Student: The target is a DUF4325 domain-containing protein from Capnocytophaga.

Target sequence: METKKQHLIVKNIIDSDLAVSSDDGKKVYQAIVEALRRENIVELDFQGITIVITAFLNMAIGKLYQDFKGDFLNLHLKLVNVDDKDKALFKMVATYAKEYFANQEAFEQAVEEIL

Starting antibody Fv: VH: EVQLQQSGPELVKPGASVKMSCKASGYFFGLYYMHWVKQKPGQGLEWIGYIFPFNGDTKYNEKFKGKATLTSDKSSSTAYMELSSLTSEDSAVYYCARGEVFDYWGQGTLVTVSA VL: DIVMTQSPATLSVTPGDRVSLSCRASQSISKYLHWYRQKSHESPRLLIKYAKLLSSGIPSRFSGSGSGSDFTLSINSVEPEDVGVYYCQNFVDMIVTFGSGTKLEIK

Folding the sequences together gives this model.
Amino acid sequence: METKKQHLIVKNIIDSDLAVSSDDGKKVYQAIVEALRRENIVELDFQGITIVITAFLNMAIGKLYQDFKGDFLNLHLKLVNVDDKDKALFKMVATYAKEYFANQEAFEQAVEEIL
Amino acid sequence: EVQLQQSGPELVKPGASVKMSCKASGYFFGLYYMHWVKQKPGQGLEWIGYIFPFNGDTKYNEKFKGKATLTSDKSSSTAYMELSSLTSEDSAVYYCARGEVFDYWGQGTLVTVSA
Amino acid sequence: DIVMTQSPATLSVTPGDRVSLSCRASQSISKYLHWYRQKSHESPRLLIKYAKLLSSGIPSRFSGSGSGSDFTLSINSVEPEDVGVYYCQNFVDMIVTFGSGTKLEIK
Repeated sequence: METKKQHLIVKNIIDSDLAVSSDDGKKVYQAIVEALRRENIVELDFQGITIVITAFLNMAIGKLYQDFKGDFLNLHLKLVNVDDKDKALFKMVATYAKEYFANQEAFEQAVEEIL
Repeated sequence: EVQLQQSGPELVKPGASVKMSCKASGYFFGLYYMHWVKQKPGQGLEWIGYIFPFNGDTKYNEKFKGKATLTSDKSSSTAYMELSSLTSEDSAVYYCARGEVFDYWGQGTLVTVSA
Repeated sequence: DIVMTQSPATLSVTPGDRVSLSCRASQSISKYLHWYRQKSHESPRLLIKYAKLLSSGIPSRFSGSGSGSDFTLSINSVEPEDVGVYYCQNFVDMIVTFGSGTKLEIK
């Protein structure tokens, strides 16, 4: 079976150059999830986006770590055309979300072992 | 649903300190700035500072350096503000608000400084 | 050290009027200007972000315009629930500044 590559343009999904709302973040999240559940490689393209803030990124990207393992996302989700000024914010969102959901899994597993 | 629940009203004496809390739910607490805003009765909004809970980074309005101390606890999703050396000028409602734009605000904590 | 100047300080109107509230920054803040309304005994509420984007759930009678240093909030047909104090705010270079506010009243 050949793995397909799906190119998602954020500006087209949210119909704006401003990635500044959780609602728009949800639209992007849903598009990514649909593609990843088909086991496609997703190229998420930030061309034409002029402002990105945590309200958007936490919903669009951070929430993915609730549904998918970090290793899977590293292999199947590629971010392209991220402005240099925003790269640190993207790294922080991914790092925090990975840690947050990994800690939740460890706690839930520990509780199950005791019970 | 995003909620910011602040601690209850405080009646304190001049010269004392007070520590109030802002408990967050419904979002990734660590990846949003948490701002604090002062409003004296019948007056406008005055920014105190922020904390970024992911790394503990803080920034203060110069007027509040030495007066306010901002902290957070990621494990409880709670931001704190301590006001020291209270005077009648500190009597106000204090709000927490999240994000690069303040899309959600707490309900406010009333502080009354009275002999 | 950006100063935000709002005018007028108070605006008394009749329901149905079109109103404009002004916010001027002491230096260019590009489009990093946000508007809030605070009703009596309530927390402020975000109305408009980045000069012109309506926040979720805000009625379309609200609009924002401007860039650089001169910004306007418009209400094309004022309703009684629009009473309150309107604040502009910027968040530039990790510093937050609020305007002094415009109080909107019904005659």

Tutor: All structures and outcomes here are computed predictions, with no binding measurements behind them.

Student: Numbering each chain sequentially, heavy-chain (HC) Phe28 packs against target Asn58, Gly62, Tyr96, Tyr100 and Phe101, and light-chain (LC) Tyr50 against target Val20 and Ile51. Would HC p.Phe28Val + LC p.Tyr50Arg likely compromise the hold?

Tutor: Yes, likely severely: no reliable binding pose emerges. Losing two aromatic rings probably strips away hydrophobic packing, though neither swap can be singled out.

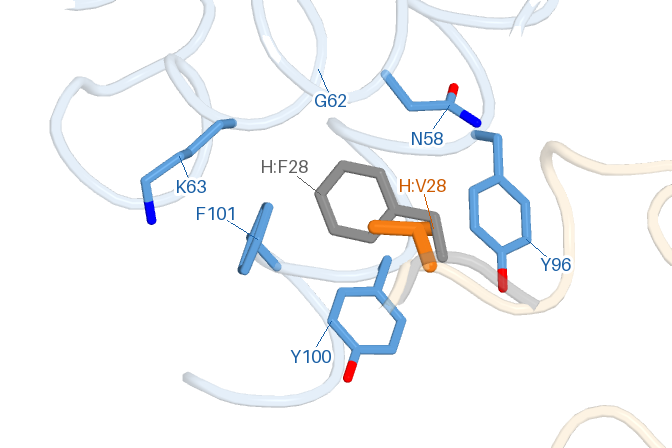
HC p.Phe28Val overlaid on the earlier pose near target Tyr96, Tyr100 and Phe101, with old side chains gray, new ones orange and target residues blue. Here and below, any dashes link polar atoms that lie close in one sampled model; a bond that most other predictions lack is treated as absent in the text.

Student: HC Phe52 contacts target Met92, HC Glu100 packs on target Ile53 and hydrogen-bonds to Thr54, and LC Lys31 meets target Ile51. Explain what HC p.Phe52Tyr + HC p.Glu100Thr + LC p.Lys31Glu does.

Tutor: It greatly impairs predicted binding, leaving the placement uncertain. Threonine may be too short to keep the glutamate's hydrogen bonds, but any of the three could be responsible.

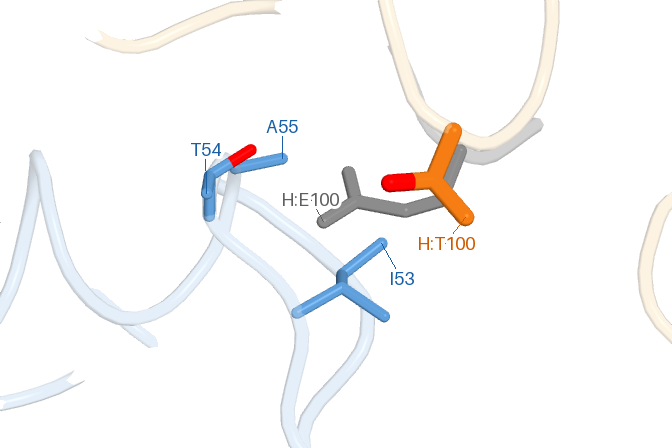
HC p.Glu100Thr with target Ile53, Thr54 and Ala55.

Student: HC Gly30's backbone hydrogen-bonds to target Tyr96, and LC Ser56 grazes target Asp23. Verdict on HC p.Phe28Leu + HC p.Gly30Lys + LC p.Ser56Gly?

Tutor: Detrimental, as modelled. HC Leu28 keeps only target Tyr96 and Tyr100, HC Lys30 trades the hydrogen bond for packing, and LC Gly56 loses contact. These losses may add up.

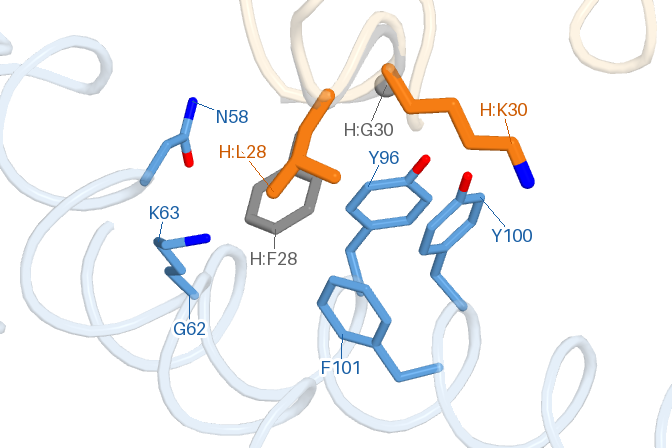
HC p.Phe28Leu + HC p.Gly30Lys near target Tyr96, Tyr100 and Phe101.

Student: A basic question: given that glycine's bond to target Tyr96, what does HC p.Gly30Pro do to affinity?

Tutor: Leaves it about the same in the prediction. Proline, which lacks a backbone NH, packs against that tyrosine instead, so the bond seems dispensable.

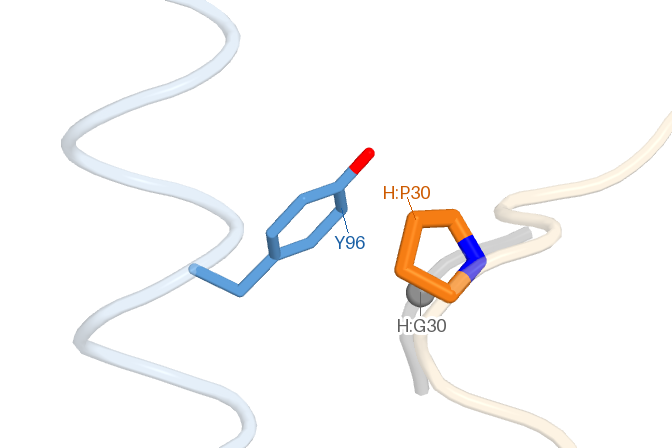
HC p.Gly30Pro beside target Tyr96.

Student: HC Leu31 packs on target Asn58, Met92, Val93 and Tyr96, with a backbone bond to Thr54. HC Tyr32 lies against target Thr54, Ala55 and Asn58. Would HC p.Phe28Ser + HC p.Leu31Arg + HC p.Tyr32Phe weaken the hold?

Tutor: Yes, likely by a lot, and no dependable pose remains. Together, the swaps probably leave this loop poorly matched to the target's hydrophobic helical surface.

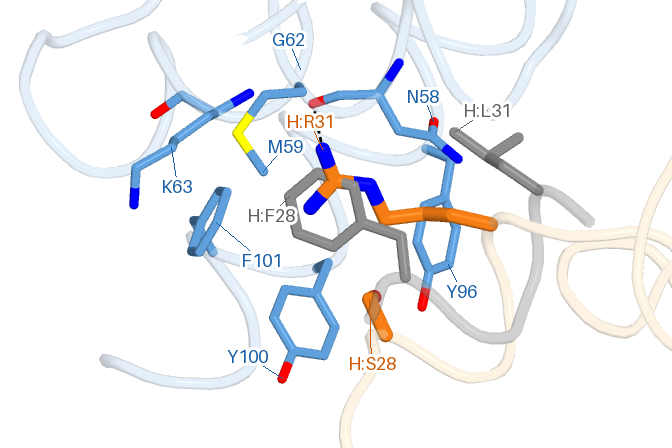
HC p.Leu31Arg + HC p.Phe28Ser near target Asn58, Tyr96 and Tyr100.

Student: Explain what HC p.Gly30Ser + LC p.Lys31Arg does, replacing the residues that touch target Tyr96 and Ile51.

Tutor: It leaves predicted binding essentially unchanged. HC Ser30 makes no lasting contact. LC Arg31 forms a salt bridge with target Asp17, packs on Leu18 and hydrogen-bonds to Thr50. Exposed polar contacts compete with water, which may limit their value.

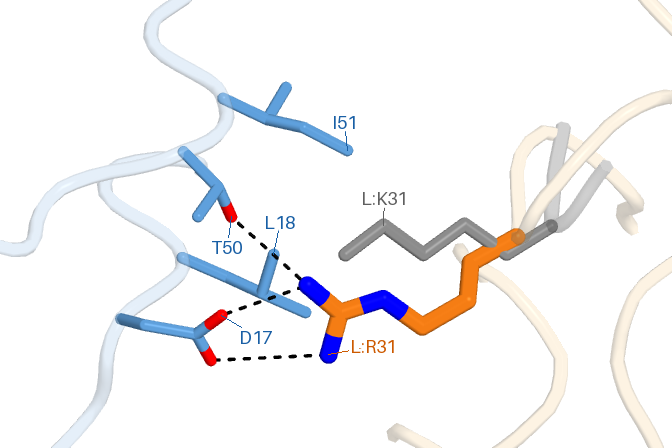
LC p.Lys31Arg with target Asp17, Leu18, Thr50 and Ile51.

Student: Verdict on HC p.Phe28Leu alone, where the ring spans target Asn58, Gly62 and the aromatic cluster?

Tutor: Computed to be neutral. Leucine retains target Tyr96 and Tyr100, apparently enough. The earlier decline with this swap therefore probably involved its companions.

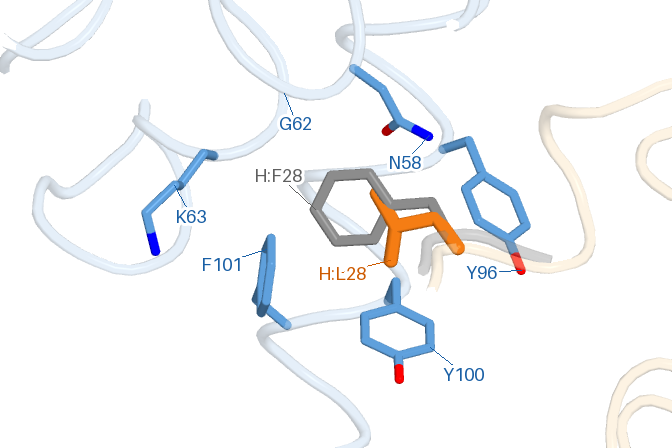
HC p.Phe28Leu facing target Tyr96, Tyr100 and Phe101.

Student: HC Leu31 rests against target Met92, Val93 and Tyr96. What does HC p.Leu31Glu do to affinity?

Tutor: Predicted affinity hardly moves. Glutamate still packs on target Met92 and Tyr96, and both it and HC Tyr32 hydrogen-bond to target Asn58, perhaps offsetting the lost packing.

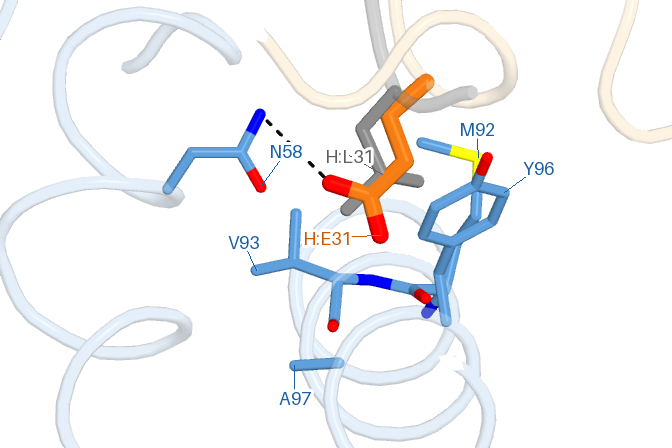
HC p.Leu31Glu with target Asn58, Met92, Val93 and Tyr96.

Student: LC Leu53 packs on target Leu18. Would LC p.Leu53Asp compromise the hold?

Tutor: Yes, likely drastically; the antibody has no convincing placement. A short, charged side chain presumably cannot replace that hydrophobic contact, and nearby target Asp17 may repel it.

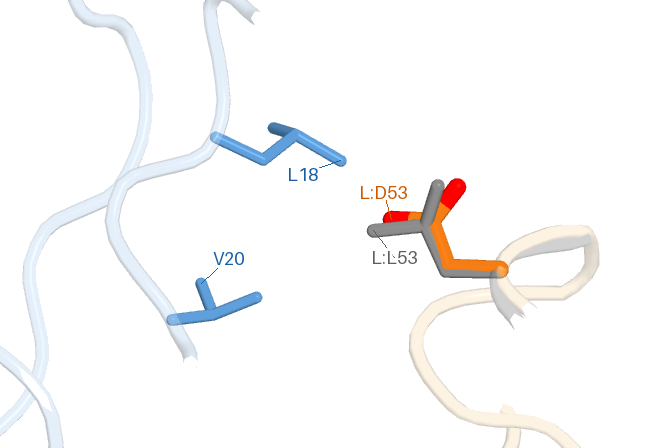
LC p.Leu53Asp overlaid on the earlier pose, beside target Leu18 and Val20.

Student: Explain what HC p.Phe52Leu does, given the ring's contact with target Met92.

Tutor: It enhances predicted binding, and this design replaces the start as the running best. Leucine only brushes that methionine, so the contacts don't explain the gain.

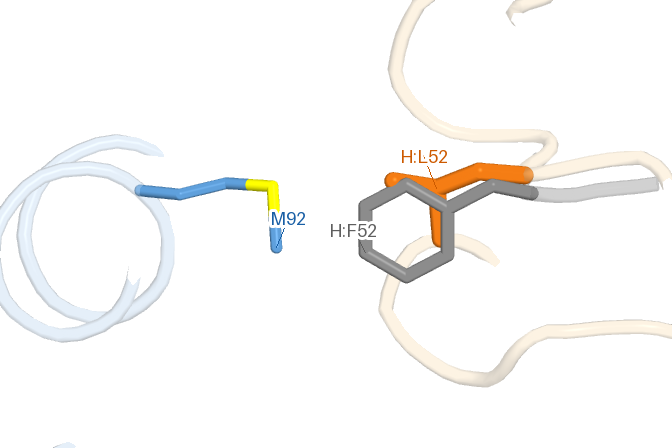
HC p.Phe52Leu beside target Met92.

Student: HC Gly30 now just skims target Tyr96. Verdict on HC p.Gly30Pro in this setting?

Tutor: Neutral, by prediction. Proline finds no steady contact, but there was probably little to lose.

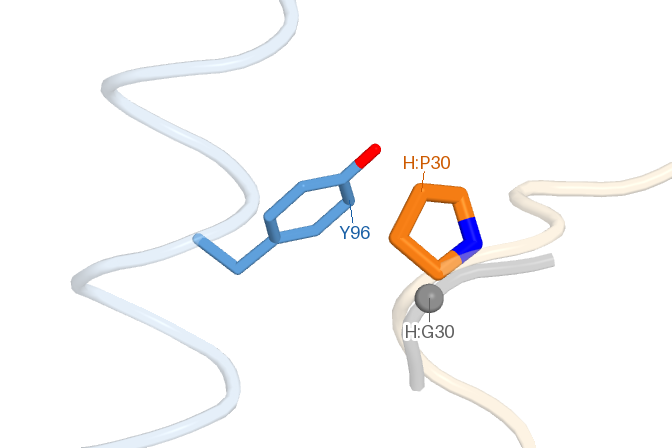
HC p.Gly30Pro near target Tyr96.

Student: With that glycine in place and LC Leu53 on target Leu18, what does HC p.Gly30Ala + LC p.Leu53Met do to affinity?

Tutor: Leaves the computed affinity roughly alone. HC Ala30 stays clear of the target, while LC Met53 covers target Leu18 and Val20, plausibly doing leucine's hydrophobic job.

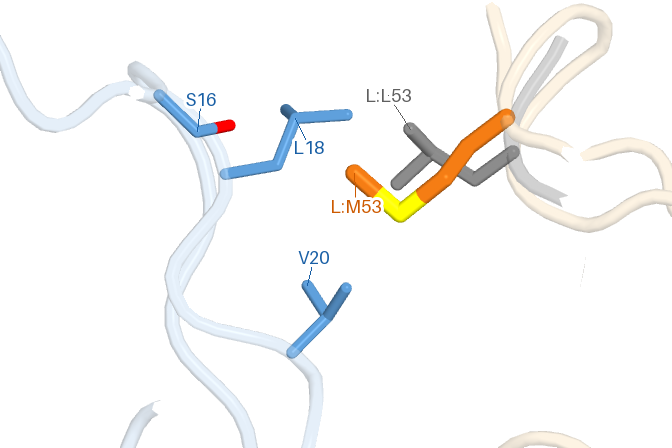
LC p.Leu53Met with target Ser16, Leu18 and Val20.

Student: LC Lys49, a framework residue, lightly touches target Val20 and Ser21, as HC Gly30 does target Tyr96. Would HC p.Gly30Pro + LC p.Lys49Val loosen the hold?

Tutor: Unlikely; it would probably tighten, and both swaps join the running best. HC Pro30 meets target Tyr100, LC Val49 grazes target Val20, and HC Val101 gains target Ile53. Proline alone changed little, which points to the valine or the pairing. Removing a charge beside a hydrophobic patch may help.

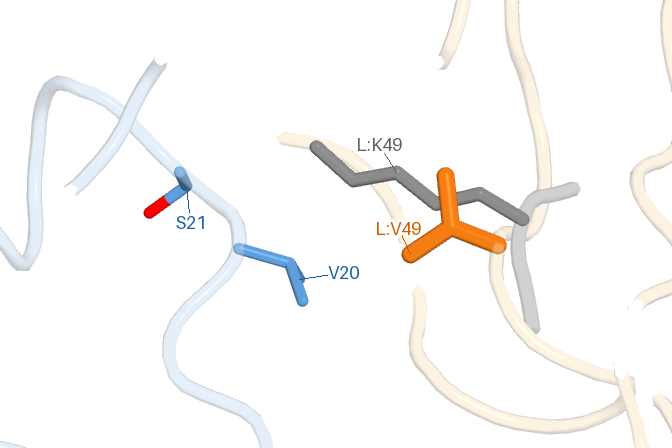
LC p.Lys49Val with target Val20 and Ser21.

Student: HC Phe28 now packs on target Lys63, Tyr100 and Phe101, and HC Phe54 on target Tyr96 and Glu99. LC Phe91 has no stable contact. Explain what HC p.Phe28Leu + HC p.Phe54Tyr + LC p.Phe91Thr does.

Tutor: It enhances modelled binding, so all three enter the running best. HC Leu28 reaches target Tyr96, Tyr100 and Phe101, HC Tyr54 covers target Met92 and Tyr96, and LC Thr91 still touches nothing steadily. HC Leu31 regains target Asn58 and Met92, though HC Asn55 loses a hydrogen bond to target Tyr96. The loops may fit the helices better, but no single swap earns the credit.

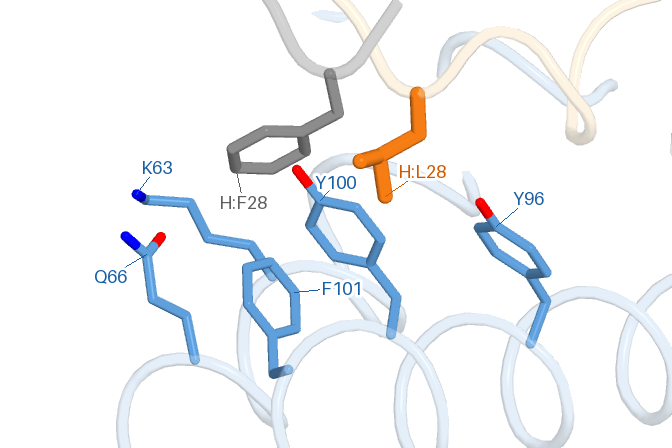
HC p.Phe28Leu near target Lys63, Tyr96, Tyr100 and Phe101.

Student: HC Leu31 packs on target Asn58, Met92, Val93 and Tyr96. Verdict on HC p.Leu31Trp?

Tutor: Strongly detrimental in the prediction. Tryptophan reaches target Gly62, Ala97, Tyr100 and Phe101 but abandons Met92 and Val93. HC Leu28 also loses target Phe101, and HC Tyr32 loses target Thr54. Since glutamate was tolerated earlier, bulk that displaces neighbors is the likely problem.

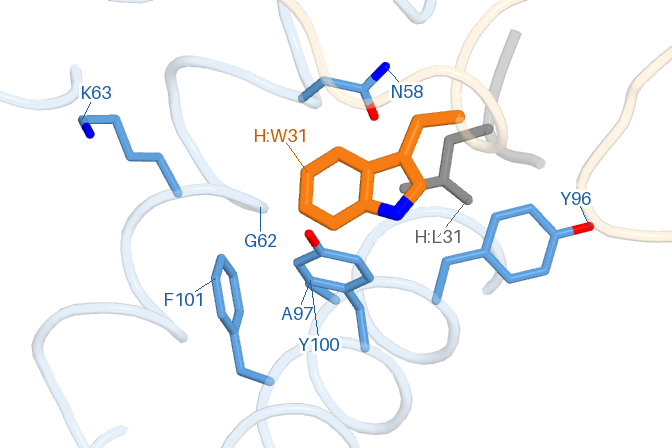
HC p.Leu31Trp among target Asn58, Gly62, Tyr96, Tyr100 and Phe101.

Student: HC Tyr54 sits on target Met92 and Tyr96, and LC Ser56 skims target Asp23. What does HC p.Tyr54Arg + LC p.Ser56Ile do to affinity?

Tutor: Reduces predicted affinity sharply. HC Arg54 keeps both partners and LC Ile56 packs on target Asp23, but HC Leu31 loses target Val93 and HC Tyr32 loses target Thr54. Either a charge on hydrophobic surface or isoleucine against a carboxylate could be at fault.

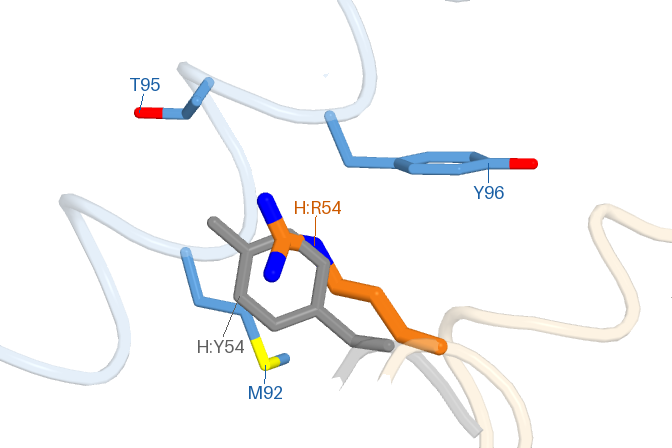
HC p.Tyr54Arg with target Met92, Thr95 and Tyr96.

Student: Would LC p.Leu53Ile, at the contact with target Leu18, compromise the hold?

Tutor: Unlikely; it probably stays about the same. Isoleucine keeps that contact, although HC Leu28 slips off target Phe101. As with methionine, hydrophobicity seems to matter more than exact shape.

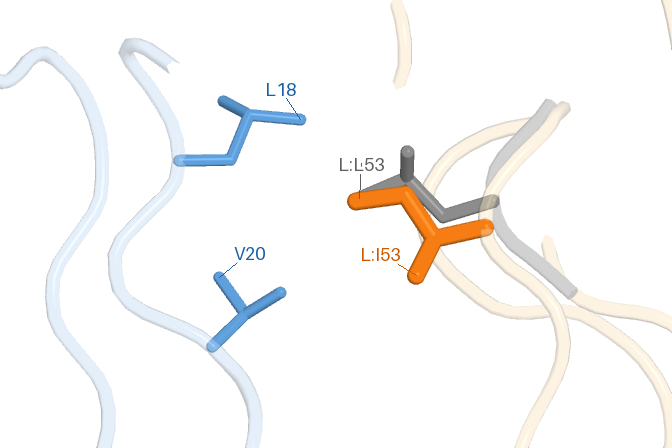
LC p.Leu53Ile beside target Leu18 and Val20.

Student: Which design is best overall?

Tutor: The one carrying HC p.Phe28Leu + HC p.Gly30Pro + HC p.Phe52Leu + HC p.Phe54Tyr + LC p.Lys49Val + LC p.Phe91Thr. It is predicted to bind far better than the start, with a confidently modelled interface.

Final sequence: VH: EVQLQQSGPELVKPGASVKMSCKASGYLFPLYYMHWVKQKPGQGLEWIGYILPYNGDTKYNEKFKGKATLTSDKSSSTAYMELSSLTSEDSAVYYCARGEVFDYWGQGTLVTVSA VL: DIVMTQSPATLSVTPGDRVSLSCRASQSISKYLHWYRQKSHESPRLLIVYAKLLSSGIPSRFSGSGSGSDFTLSINSVEPEDVGVYYCQNTVDMIVTFGSGTKLEIK

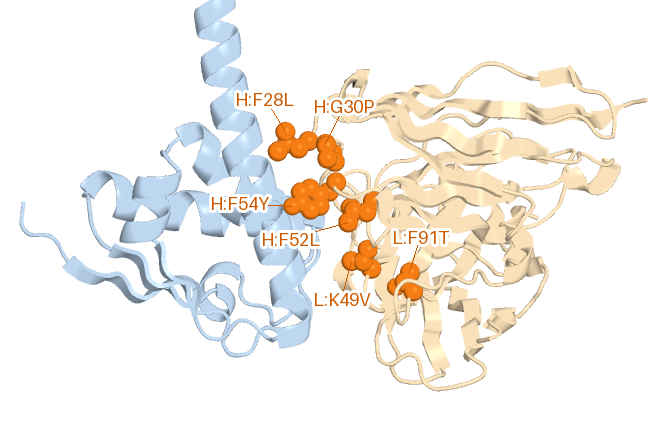
The final complex, target pale blue and binder pale orange, with changed side chains as orange spheres.

Student: What does this target want from a binder?

Tutor: The predictions favor hydrophobic cover on two patches. On the helical one, around target Met92, Val93, Tyr96, Tyr100 and Phe101, they favor leucine or phenylalanine at HC 28, a medium-sized side chain at HC 31, leucine at HC 52 and an aromatic at HC 54. HC 30 accepts small residues or proline. On the loop patch of target Leu18, Val20 and Ile51, they favor an aliphatic side chain or methionine at LC 53 and probably valine at LC 49, alongside LC Tyr32 and Tyr50.

The best model also keeps polar anchors, none tested alone: HC Glu100 to target Thr54, HC Tyr32 to target Asn58, and LC Lys31 to target Asp17. The clearest things to avoid are aspartate at LC 53 and tryptophan at HC 31. Valine or serine at HC 28 and arginine at HC 54 are suspect, but appear only in combinations. Extra contacts alone do not ensure better predicted binding.